# Designing an antibody Fv against LexA

The target is the LexA repressor of Actinomadura, possibly a single domain of it. In many bacteria, LexA represses the SOS response to DNA damage.

Target sequence: MDWAKIIKGRALIRAEVTGASMLPALRPGDRLVVLSGGDVAAGDLVVARRPDDPETVIVKRATFRDGDGWWLESDNQDAPGRRDSWDFGAVPDGRVLGRAVARYRPLRRVGLLRRARR

The site spans strands bearing F64, D66, W71 and E73, a short helix from S85 to F88, the loop from S74 to R82, and the tail, A116 to R118. The binder is an antibody Fv, numbered sequentially along each chain.

Starting design: VH: EVQLVESGGGLVQPGGSLRLSCAASGFTLSSYIIHWVRQAPGKGLEWVASILLKIGRTYYADSVKGRFTISADTSKNTAYLQMNSLRAEDTAVYYCARDLEYFFTRGTHSFGYWGQGTLVTVSS VL: DIQMTQSPSSLSASVGDRVTITCRASQDDYNFLAWYQQKPGKAPKLLIYSASNLQSGVPSRFSGSRSGTDFTLTISSLQPEDFATYYCQQRSRRGTTWTFGQGTKVEIK

This is the structural model for those sequences.
Amino acid sequence: MDWAKIIKGRALIRAEVTGASMLPALRPGDRLVVLSGGDVAAGDLVVARRPDDPETVIVKRATFRDGDGWWLESDNQDAPGRRDSWDFGAVPDGRVLGRAVARYRPLRRVGLLRRARR
Amino acid sequence: EVQLVESGGGLVQPGGSLRLSCAASGFTLSSYIIHWVRQAPGKGLEWVASILLKIGRTYYADSVKGRFTISADTSKNTAYLQMNSLRAEDTAVYYCARDLEYFFTRGTHSFGYWGQGTLVTVSS
Amino acid sequence: DIQMTQSPSSLSASVGDRVTITCRASQDDYNFLAWYQQKPGKAPKLLIYSASNLQSGVPSRFSGSRSGTDFTLTISSLQPEDFATYYCQQRSRRGTTWTFGQGTKVEIK
């Protein structure tokens, strides 16, 4: 009798982009693979719970560490309804769900999501 | 309707202290980012400090860190710049400025409204 | 640490001329760049925000554009009231600092 084991200590999460705040890197409707449990670095796309509204999940760019959290910014500062660390401050590590590492939908835009350069 | 009025400039000796005020009207100070920007005579603009009241954060240019403190009194709708250990190179017109918009806009990084400025002269 | 290289530092032009001023940022940025006009003895006035958006009340002869890290302010037909000093301004993405270019003085020829 054989069974498969989960070998990795990380969880994979799926997320869908619902706004324009991360254009051009992410477009509304993009579906993402999110790795939890890994270290965040500057330039990573991060999925987190919003500190001022924990029921809201956001995807933003990590820019720099601020205390025990990350200053997260929208790539598209012109987006209607844009909210980021300028509005709610640094996002504590405990609110970070993981790093967005790949897009798997739509098919024509499948690929790895790379760390932004500084 | 939006107005910013600086005051508190004057002549001060090197090593001295001075407190500038920025009285705001036509908007609630705590809803916006407030900046201090200075301009030495015949020179360009230099950002000095900012206060992000909504999140309780203050930021400073390297040239003034440890010497200047930005603050606000929301009950008076007034921002302040406390300047200590003043140097001759701090001689400038000091402007306070407000971000263009706070939410839903492209202007959180643009200084949309400015006061008239107040002159600080640091001289023996 | 963003550094802004604004050029030219001064220029002479006639009424009706097309004037172009350039800012080059040392680092990539998310259209954070603004343009300001300042006349002698006056506070700066915001002209352009987010690289290309015209501020309310600013004449349409002013425009801004971006190509990579190069940002351009254009005055399509210079008017007598446009003789002033122009500054670009950007925010650092590595922290919360703001940087102005050194300025461009536009003088009457």
């Amino acid at each position: 009798m054989d069974w498969a084991k989960i070998i990795k200590g990380r969880a994979l999460i799926r997320a869908e982009v619902t706004g324009a705040s991360m254009l051009p890197a992410l477009r509304p409707g993009d579906r993402l693979v999110v790795l939890s449990g890994g270290d965040v670095a500057a330039g990573d796309l991060v999925v987190a719970r919003r500190p001022d509204d924990p029921e809201t999940v956001i995807v933003k760019r990590a820019t720099f560490r601020d205390g025990d959290g990350w200053w997260l910014e929208s790539d598209n500062q012109d987006a209607p309804g844009r909210r980021d660390s300028w509005d709610f401050g640094a996002v504590p590590d405990g609110r970070v769900l993981g790093r967005a590492v790949a897009r798997y939908r739509p098919l024509r835009r499948v690929g790895l999501l790379r760390r932004a350069r500084r | 309707e939006v107005q910013l009025v600086e005051s508190g400039g004057g002549l001060v000796q090197p090593g001295g202290s001075l407190r500038l005020s920025c009285a705001a009207s036509g908007f609630t100070l705590s809803s916006y980012i407030i900046h201090w920007v200075r301009q030495a005579p015949g020179k360009g603009l230099e950002w000095v400090a900012s206060i992000l009241l909504k999140i309780g954060r203050t930021y400073y240019a390297d040239s003034v860190k440890g010497r200047f403190t930005i603050s606000a009194d929301t009950s008076k709708n007034t921002a302040y710049l406390q300047m200590n250990s003043l140097r001759a190179e701090d001689t400038a017109v000091y402007y306070c400025a407000r971000d263009l918009e706070y939410f839903f806009t492209r202007g959180t990084h643009s200084f949309g409204y400015w006061g008239q400025g107040t002159l600080v002269t640091v001289s023996s | 640490d963003i550094q802004m290289t604004q050029s030219p530092s001064s220029l002479s032009a006639s009424v009706g001329d097309r004037v172009t001023i350039t800012c080059r940022a040392s680092q990539d940025d998310y259209n954070f760049l603004a343009w300001y006009q300042q006349k002698p003895g006056k506070a700066p006035k915001l002209l352009i925000y987010s690289a290309s958006n015209l501020q309310s009340g600013v004449p349409s002869r002013f425009s801004g554009s971006r190509s990579g890290t190069d940002f351009t302010l254009t005055i399509s037909s210079l008017q007598p009231e446009d003789f002033a000093t122009y500054y670009c301004q950007q925010r650092s993405r590595r922290g919360t600092t703001w940087t102005f270019g050194q300025g461009t003085k536009v003088e009457i020829k």

All structures and binding outcomes here are computational predictions, not measurements. Each round edits the template, meaning the best design so far, and is compared with it.

Round 1. The edit is heavy-chain K54→Q, in CDR-H2, where the lysine sits near a like charge, target R83. The variant ranks lower and is set aside. Removing a repulsion might seem helpful, but the variant has no reliable pose, so contacts cannot explain the result.

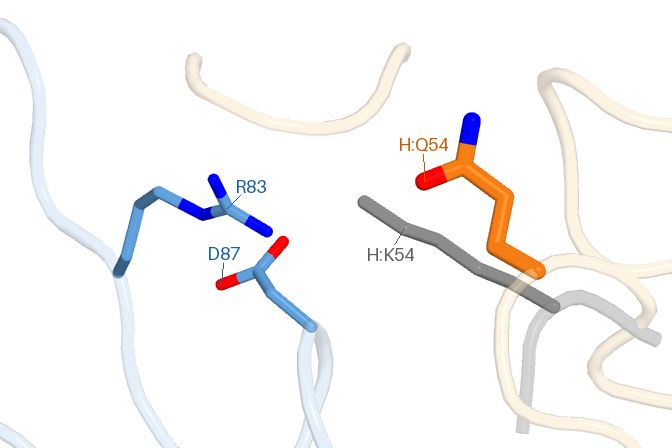
Heavy-chain K54→Q near target R83 and D87, with the old side chain gray, the new one orange and target residues blue. Dashes in these pictures mark polar contacts in a single prediction; the description keeps to bonds found in a majority of the models.

Round 2. Heavy-chain K54→R + light-chain S50→Y changes the same lysine and a CDR-L2 serine with no stable target contact. Computed binding goes down, and the template stays. Both new side chains are bulkier, but the pose is again too uncertain to show whether either is at fault.

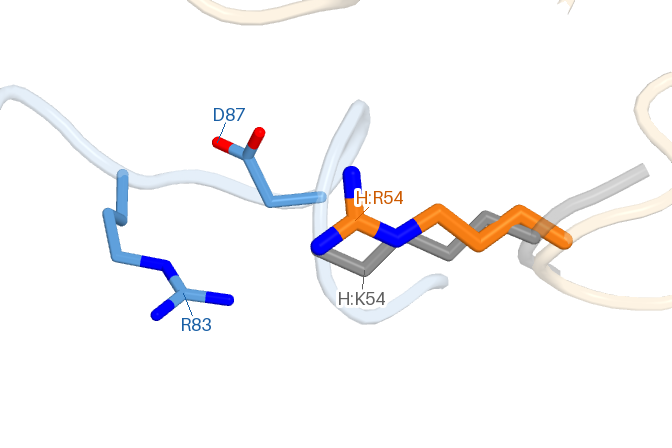
Heavy-chain K54→R beside target R83 and D87.

Round 3. Light-chain N53→H replaces a CDR-L2 residue that makes no lasting contact. The ranking is essentially unchanged, and the edit is not kept. Histidine finds no steady partner either. Salt bridges appear elsewhere, from heavy-chain R106 to target D78 and light-chain R93 to target D75, without a net benefit.

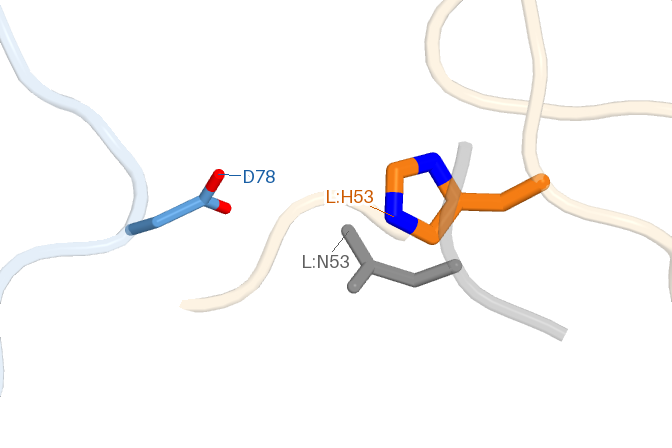
Light-chain N53→H with target D78.

Round 4. Heavy-chain Y59→M changes a CDR-H2 tyrosine that only grazes target W71. The design ranks far higher and becomes the template. Methionine rests against target W86, while heavy-chain R57 and light-chain T96 now reach target W71. A flexible, nonpolar side chain probably fits beside these tryptophans better than a rigid ring, letting its neighbors close in.

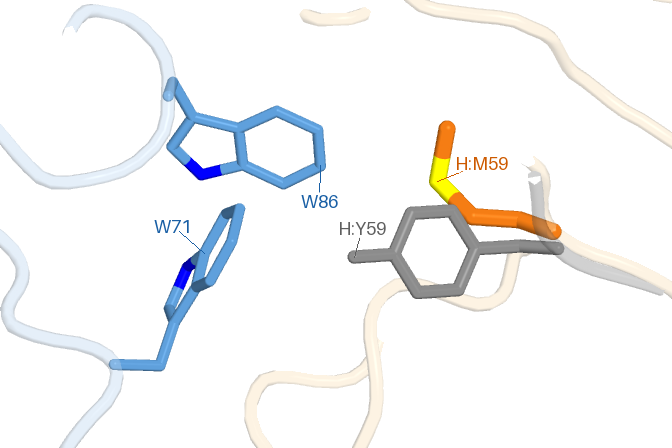
Heavy-chain Y59→M with target W71 and W86.

Round 5. Heavy-chain L52→R + light-chain Y30→N replaces a CDR-H2 leucine lying against target W86 and a CDR-L1 tyrosine against target D75. Computed binding falls, so both edits are dropped. Arginine hydrogen-bonds to the W86 backbone, but asparagine holds no contact. Light-chain W98 also leaves W86, and light-chain S50 loses its hydrogen bond to target D78. Lost packing may outweigh the new bond, though the edits cannot be judged separately.

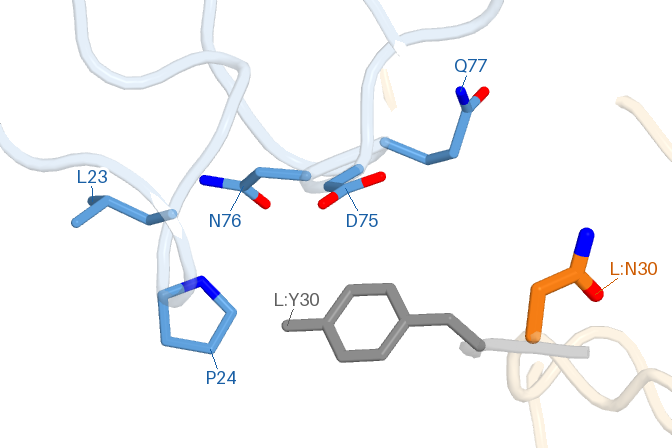
Light-chain Y30→N with target L23, P24, D75, N76 and Q77.

Round 6. The edits are heavy-chain R106→S + light-chain F32→N + light-chain T96→V. In CDR-H3, R106 brushes target Q77, D78 and R82; in CDR-L1, F32 leans on Q77; in CDR-L3, T96 meets target F64, W71 and W86. This combination ranks lower and is discarded. Serine and valine keep their predecessors' contacts, asparagine loses Q77, and heavy-chain R57 slips off W71. These losses may contribute, but no single cause is isolated.

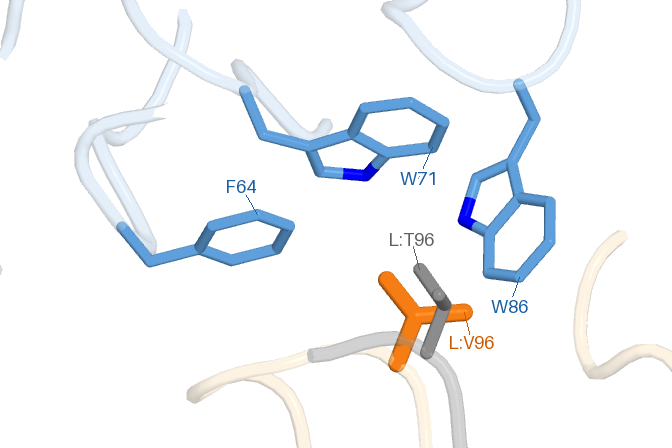
Light-chain T96→V among target F64, W71 and W86.

Round 7. Next comes heavy-chain I55→V + light-chain Y30→F + light-chain F32→D. The CDR-H2 isoleucine covers target W71, F88 and G89, the tyrosine touches target D75, and the phenylalanine touches target Q77. Computed binding goes up, and all three edits enter the template. Valine keeps the same partners, and F30 reaches target A116 as well as D75. D32 has no stable contact, but heavy-chain H109 now lies against Q77 and hydrogen-bonds to it. These gains plausibly outweigh some lost packing around target W71 and W86, although credit belongs to the set.

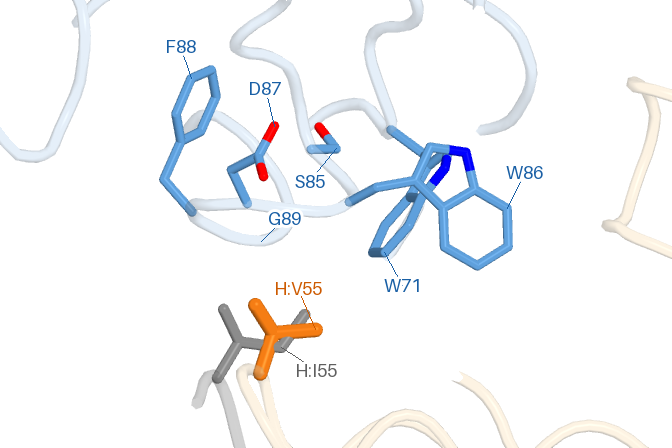
Heavy-chain I55→V with target W71 and S85 through G89.

Round 8. Heavy-chain V55→I + light-chain G95→D reverses the edit over target W71, F88 and G89 and replaces a CDR-L3 glycine that skims target F64. The pair ranks higher and is carried forward. Neither position changes partners. Elsewhere, light-chain D29 gives up a salt bridge to target R114 and pairs backbone to backbone with target R117. Light-chain R94 hydrogen-bonds to the backbone of target R118, and light-chain R91 regains target W86. A better seating of the basic tail may explain the gain, but neither edit is tested alone.

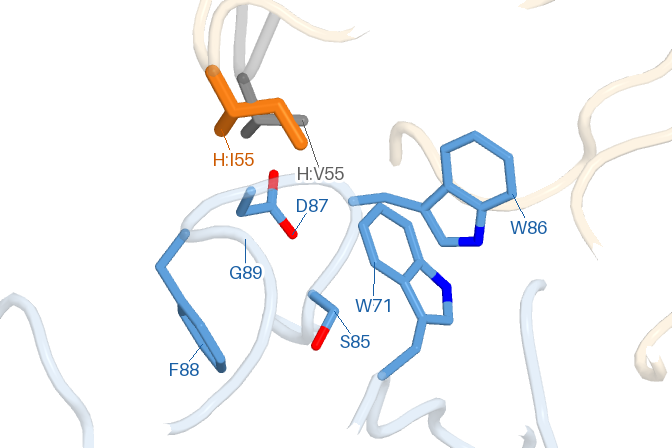
Heavy-chain V55→I with target W71 and S85 through G89.

Round 9. The edits are heavy-chain G107→P + heavy-chain H109→L + light-chain F30→Y. In CDR-H3, G107 grazes target Q77 and R82, while H109 touches and hydrogen-bonds to target Q77 and W86. F30 contacts target D75 and A116. The result ranks lower, leaving the template in place. Proline's backbone hydrogen-bonds to R82, leucine keeps only W86, and tyrosine keeps only D75. Light-chain Q27, D28 and D29 lose contacts with the target's tail, a plausible source of the decline.

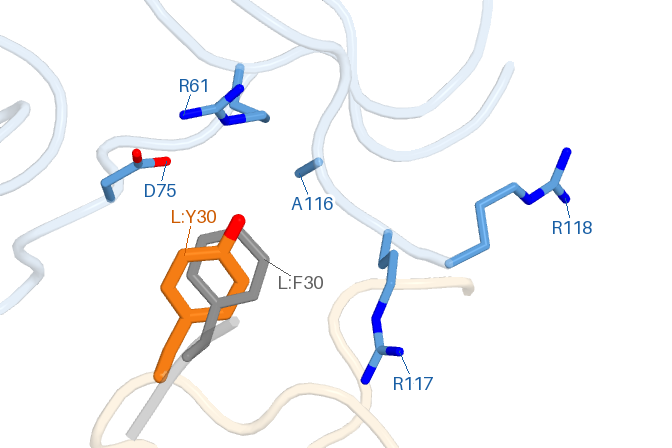
Light-chain F30→Y with target R61, D75, A116, R117 and R118.

Round 10. Heavy-chain T105→R + heavy-chain R106→E + light-chain D29→M changes two CDR-H3 residues, one against target P80 and one brushing target D87, and the aspartate salt-bridged and hydrogen-bonded to target R117. Computed binding goes down, and none is kept. R105 gains a salt bridge to D87 but crowds target R82, while E106 sits against target D78, another like charge. Methionine loses R117, and light-chain Q27 and D28 also release the tail. Either the charge mismatches or that release could be responsible.

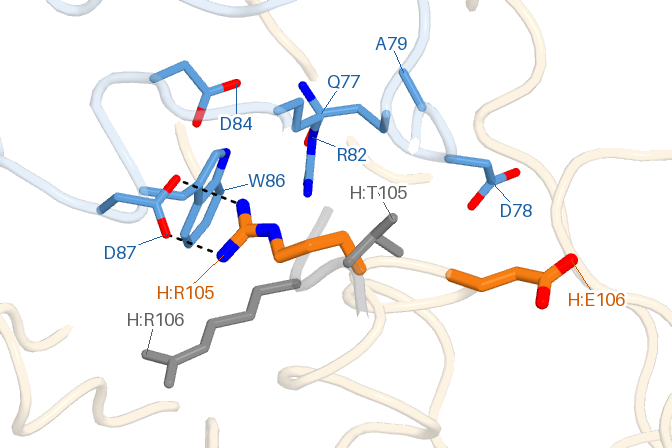
Heavy-chain T105→R + R106→E with target Q77, D78, A79, R82, D84, W86 and D87.

Round 11. In heavy-chain K54→S + H109→L, the lysine now starts from a salt bridge with target D87, and the histidine from its contacts with target Q77 and W86. Computed binding holds level, and the template stands. Serine has no steady partner; leucine still touches Q77 and W86 without hydrogen bonds. The lost polar contacts seem dispensable here, unless the edits offset each other.

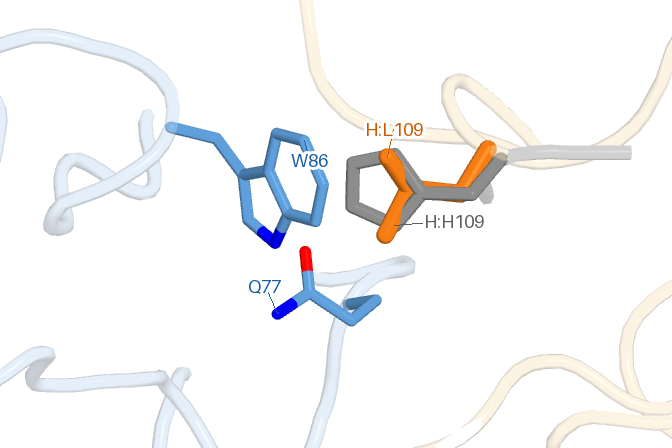
Heavy-chain H109→L with target Q77 and W86.

Round 12. Light-chain F30→L + R91→K replaces the ring against target D75 and A116, and a CDR-L3 arginine that salt-bridges target E73 and lies against target W86. The variant ranks far lower and is discarded. Lysine keeps both partners, but leucine loses A116. Light-chain Q27 and D28 leave the tail, and heavy-chain H109 loses its hydrogen bond to target Q77. The phenyl ring may help seat the tail, or arginine's flat, charged group may fit better than lysine's tip; this round cannot distinguish them.

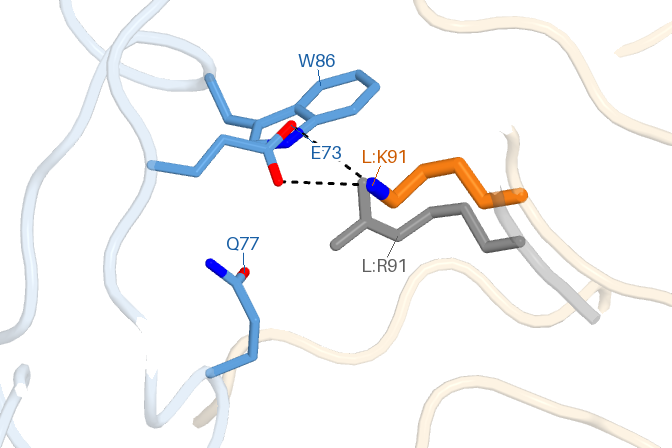
Light-chain R91→K with target E73, Q77 and W86.

Round 13. Light-chain D29→T + W98→T replaces the aspartate holding target R117 and a CDR-L3 tryptophan against target W86. Computed binding drops, so the template is retained. Neither threonine keeps a contact, and light-chain Q27 and D28 again lose the tail. Threonine offers neither negative charge nor a broad aromatic face, so both edits may cost something.

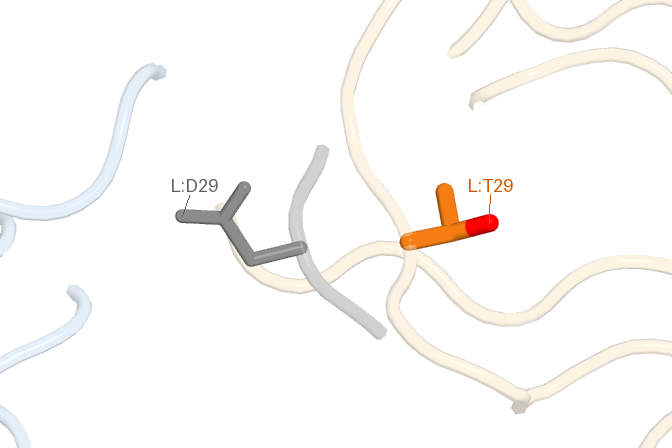
Light-chain D29→T, with the old binder overlaid on the new pose and no target residue near enough to draw.

Round 14. Heavy-chain H109→M alters only the histidine that touches and hydrogen-bonds to target Q77 and W86. The design ranks about level and is not adopted. Methionine contacts both without the hydrogen bonds, suggesting that filling this space is enough.

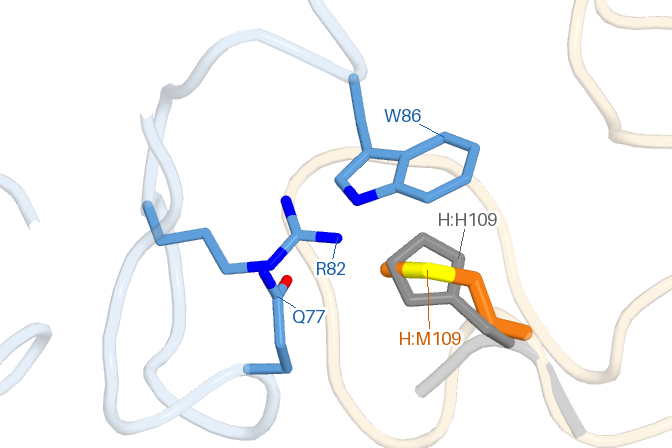
Heavy-chain H109→M with target Q77, R82 and W86.

Round 15. Heavy-chain H109→L changes that same partner of target Q77 and W86, with no accompanying edit. Computed binding hardly moves, and histidine stays. Leucine touches both residues, and heavy-chain T108 gains a hydrogen bond to target R82. Since leucine is tolerated alone, the decline in round 9 probably involves heavy-chain G107→P or light-chain F30→Y.

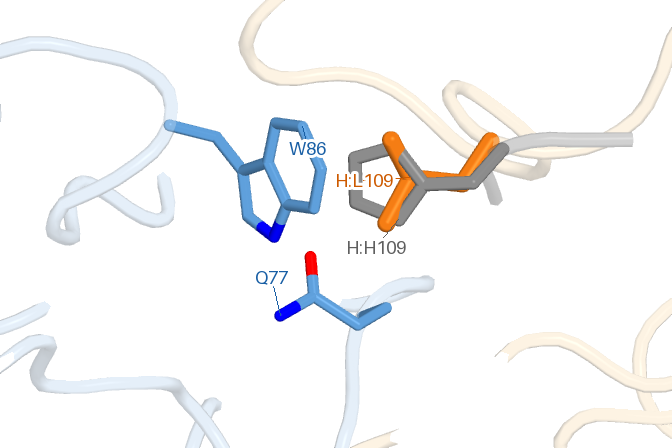
Heavy-chain H109→L beside target Q77 and W86.

The best design is the template from round 8, carrying heavy-chain Y59→M + light-chain Y30→F + light-chain F32→D + light-chain G95→D. It ranks far higher than the start, and its interface is predicted with confidence.

Final design: VH: EVQLVESGGGLVQPGGSLRLSCAASGFTLSSYIIHWVRQAPGKGLEWVASILLKIGRTMYADSVKGRFTISADTSKNTAYLQMNSLRAEDTAVYYCARDLEYFFTRGTHSFGYWGQGTLVTVSS VL: DIQMTQSPSSLSASVGDRVTITCRASQDDFNDLAWYQQKPGKAPKLLIYSASNLQSGVPSRFSGSRSGTDFTLTISSLQPEDFATYYCQQRSRRDTTWTFGQGTKVEIK

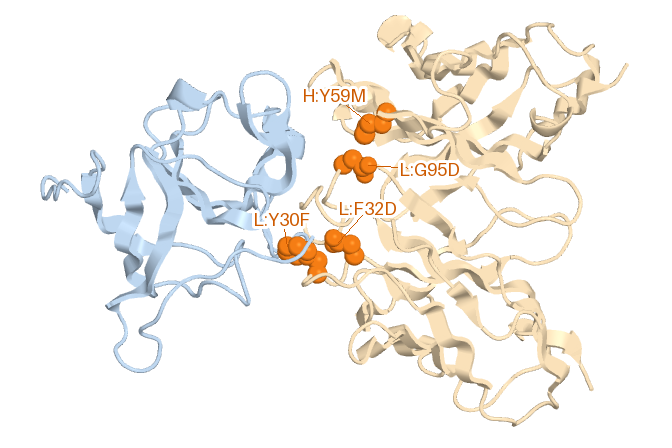
The final complex, with the target pale blue, the binder pale orange and side chains that differ from the start as orange spheres.

The predictions favor a largely nonpolar cradle for target W86, formed by heavy-chain I33, L52 and M59 with light-chain T96 and W98. Methionine at heavy-chain 59 is the clearest single gain. A branched nonpolar residue at heavy-chain 55 covers target W71 and F88, while heavy-chain 109 accepts histidine, leucine or methionine against target Q77 and W86.

Around this core, the favored design pairs opposite charges: heavy-chain R57 with target D66, light-chain R91 and R93 with target E73, and light-chain D29 with target R117. Light-chain F30 adds a ring against target D75 and A116. The predictions argue against edits that loosen CDR-L1 from the tail, a recurring feature of lower-ranked variants. With less certainty, because the edits came in groups, they also discourage shrinking light-chain F30 or W98, swapping light-chain R91 for lysine, making heavy-chain 52 charged, and placing like charges from CDR-H3 against target D78 and R82.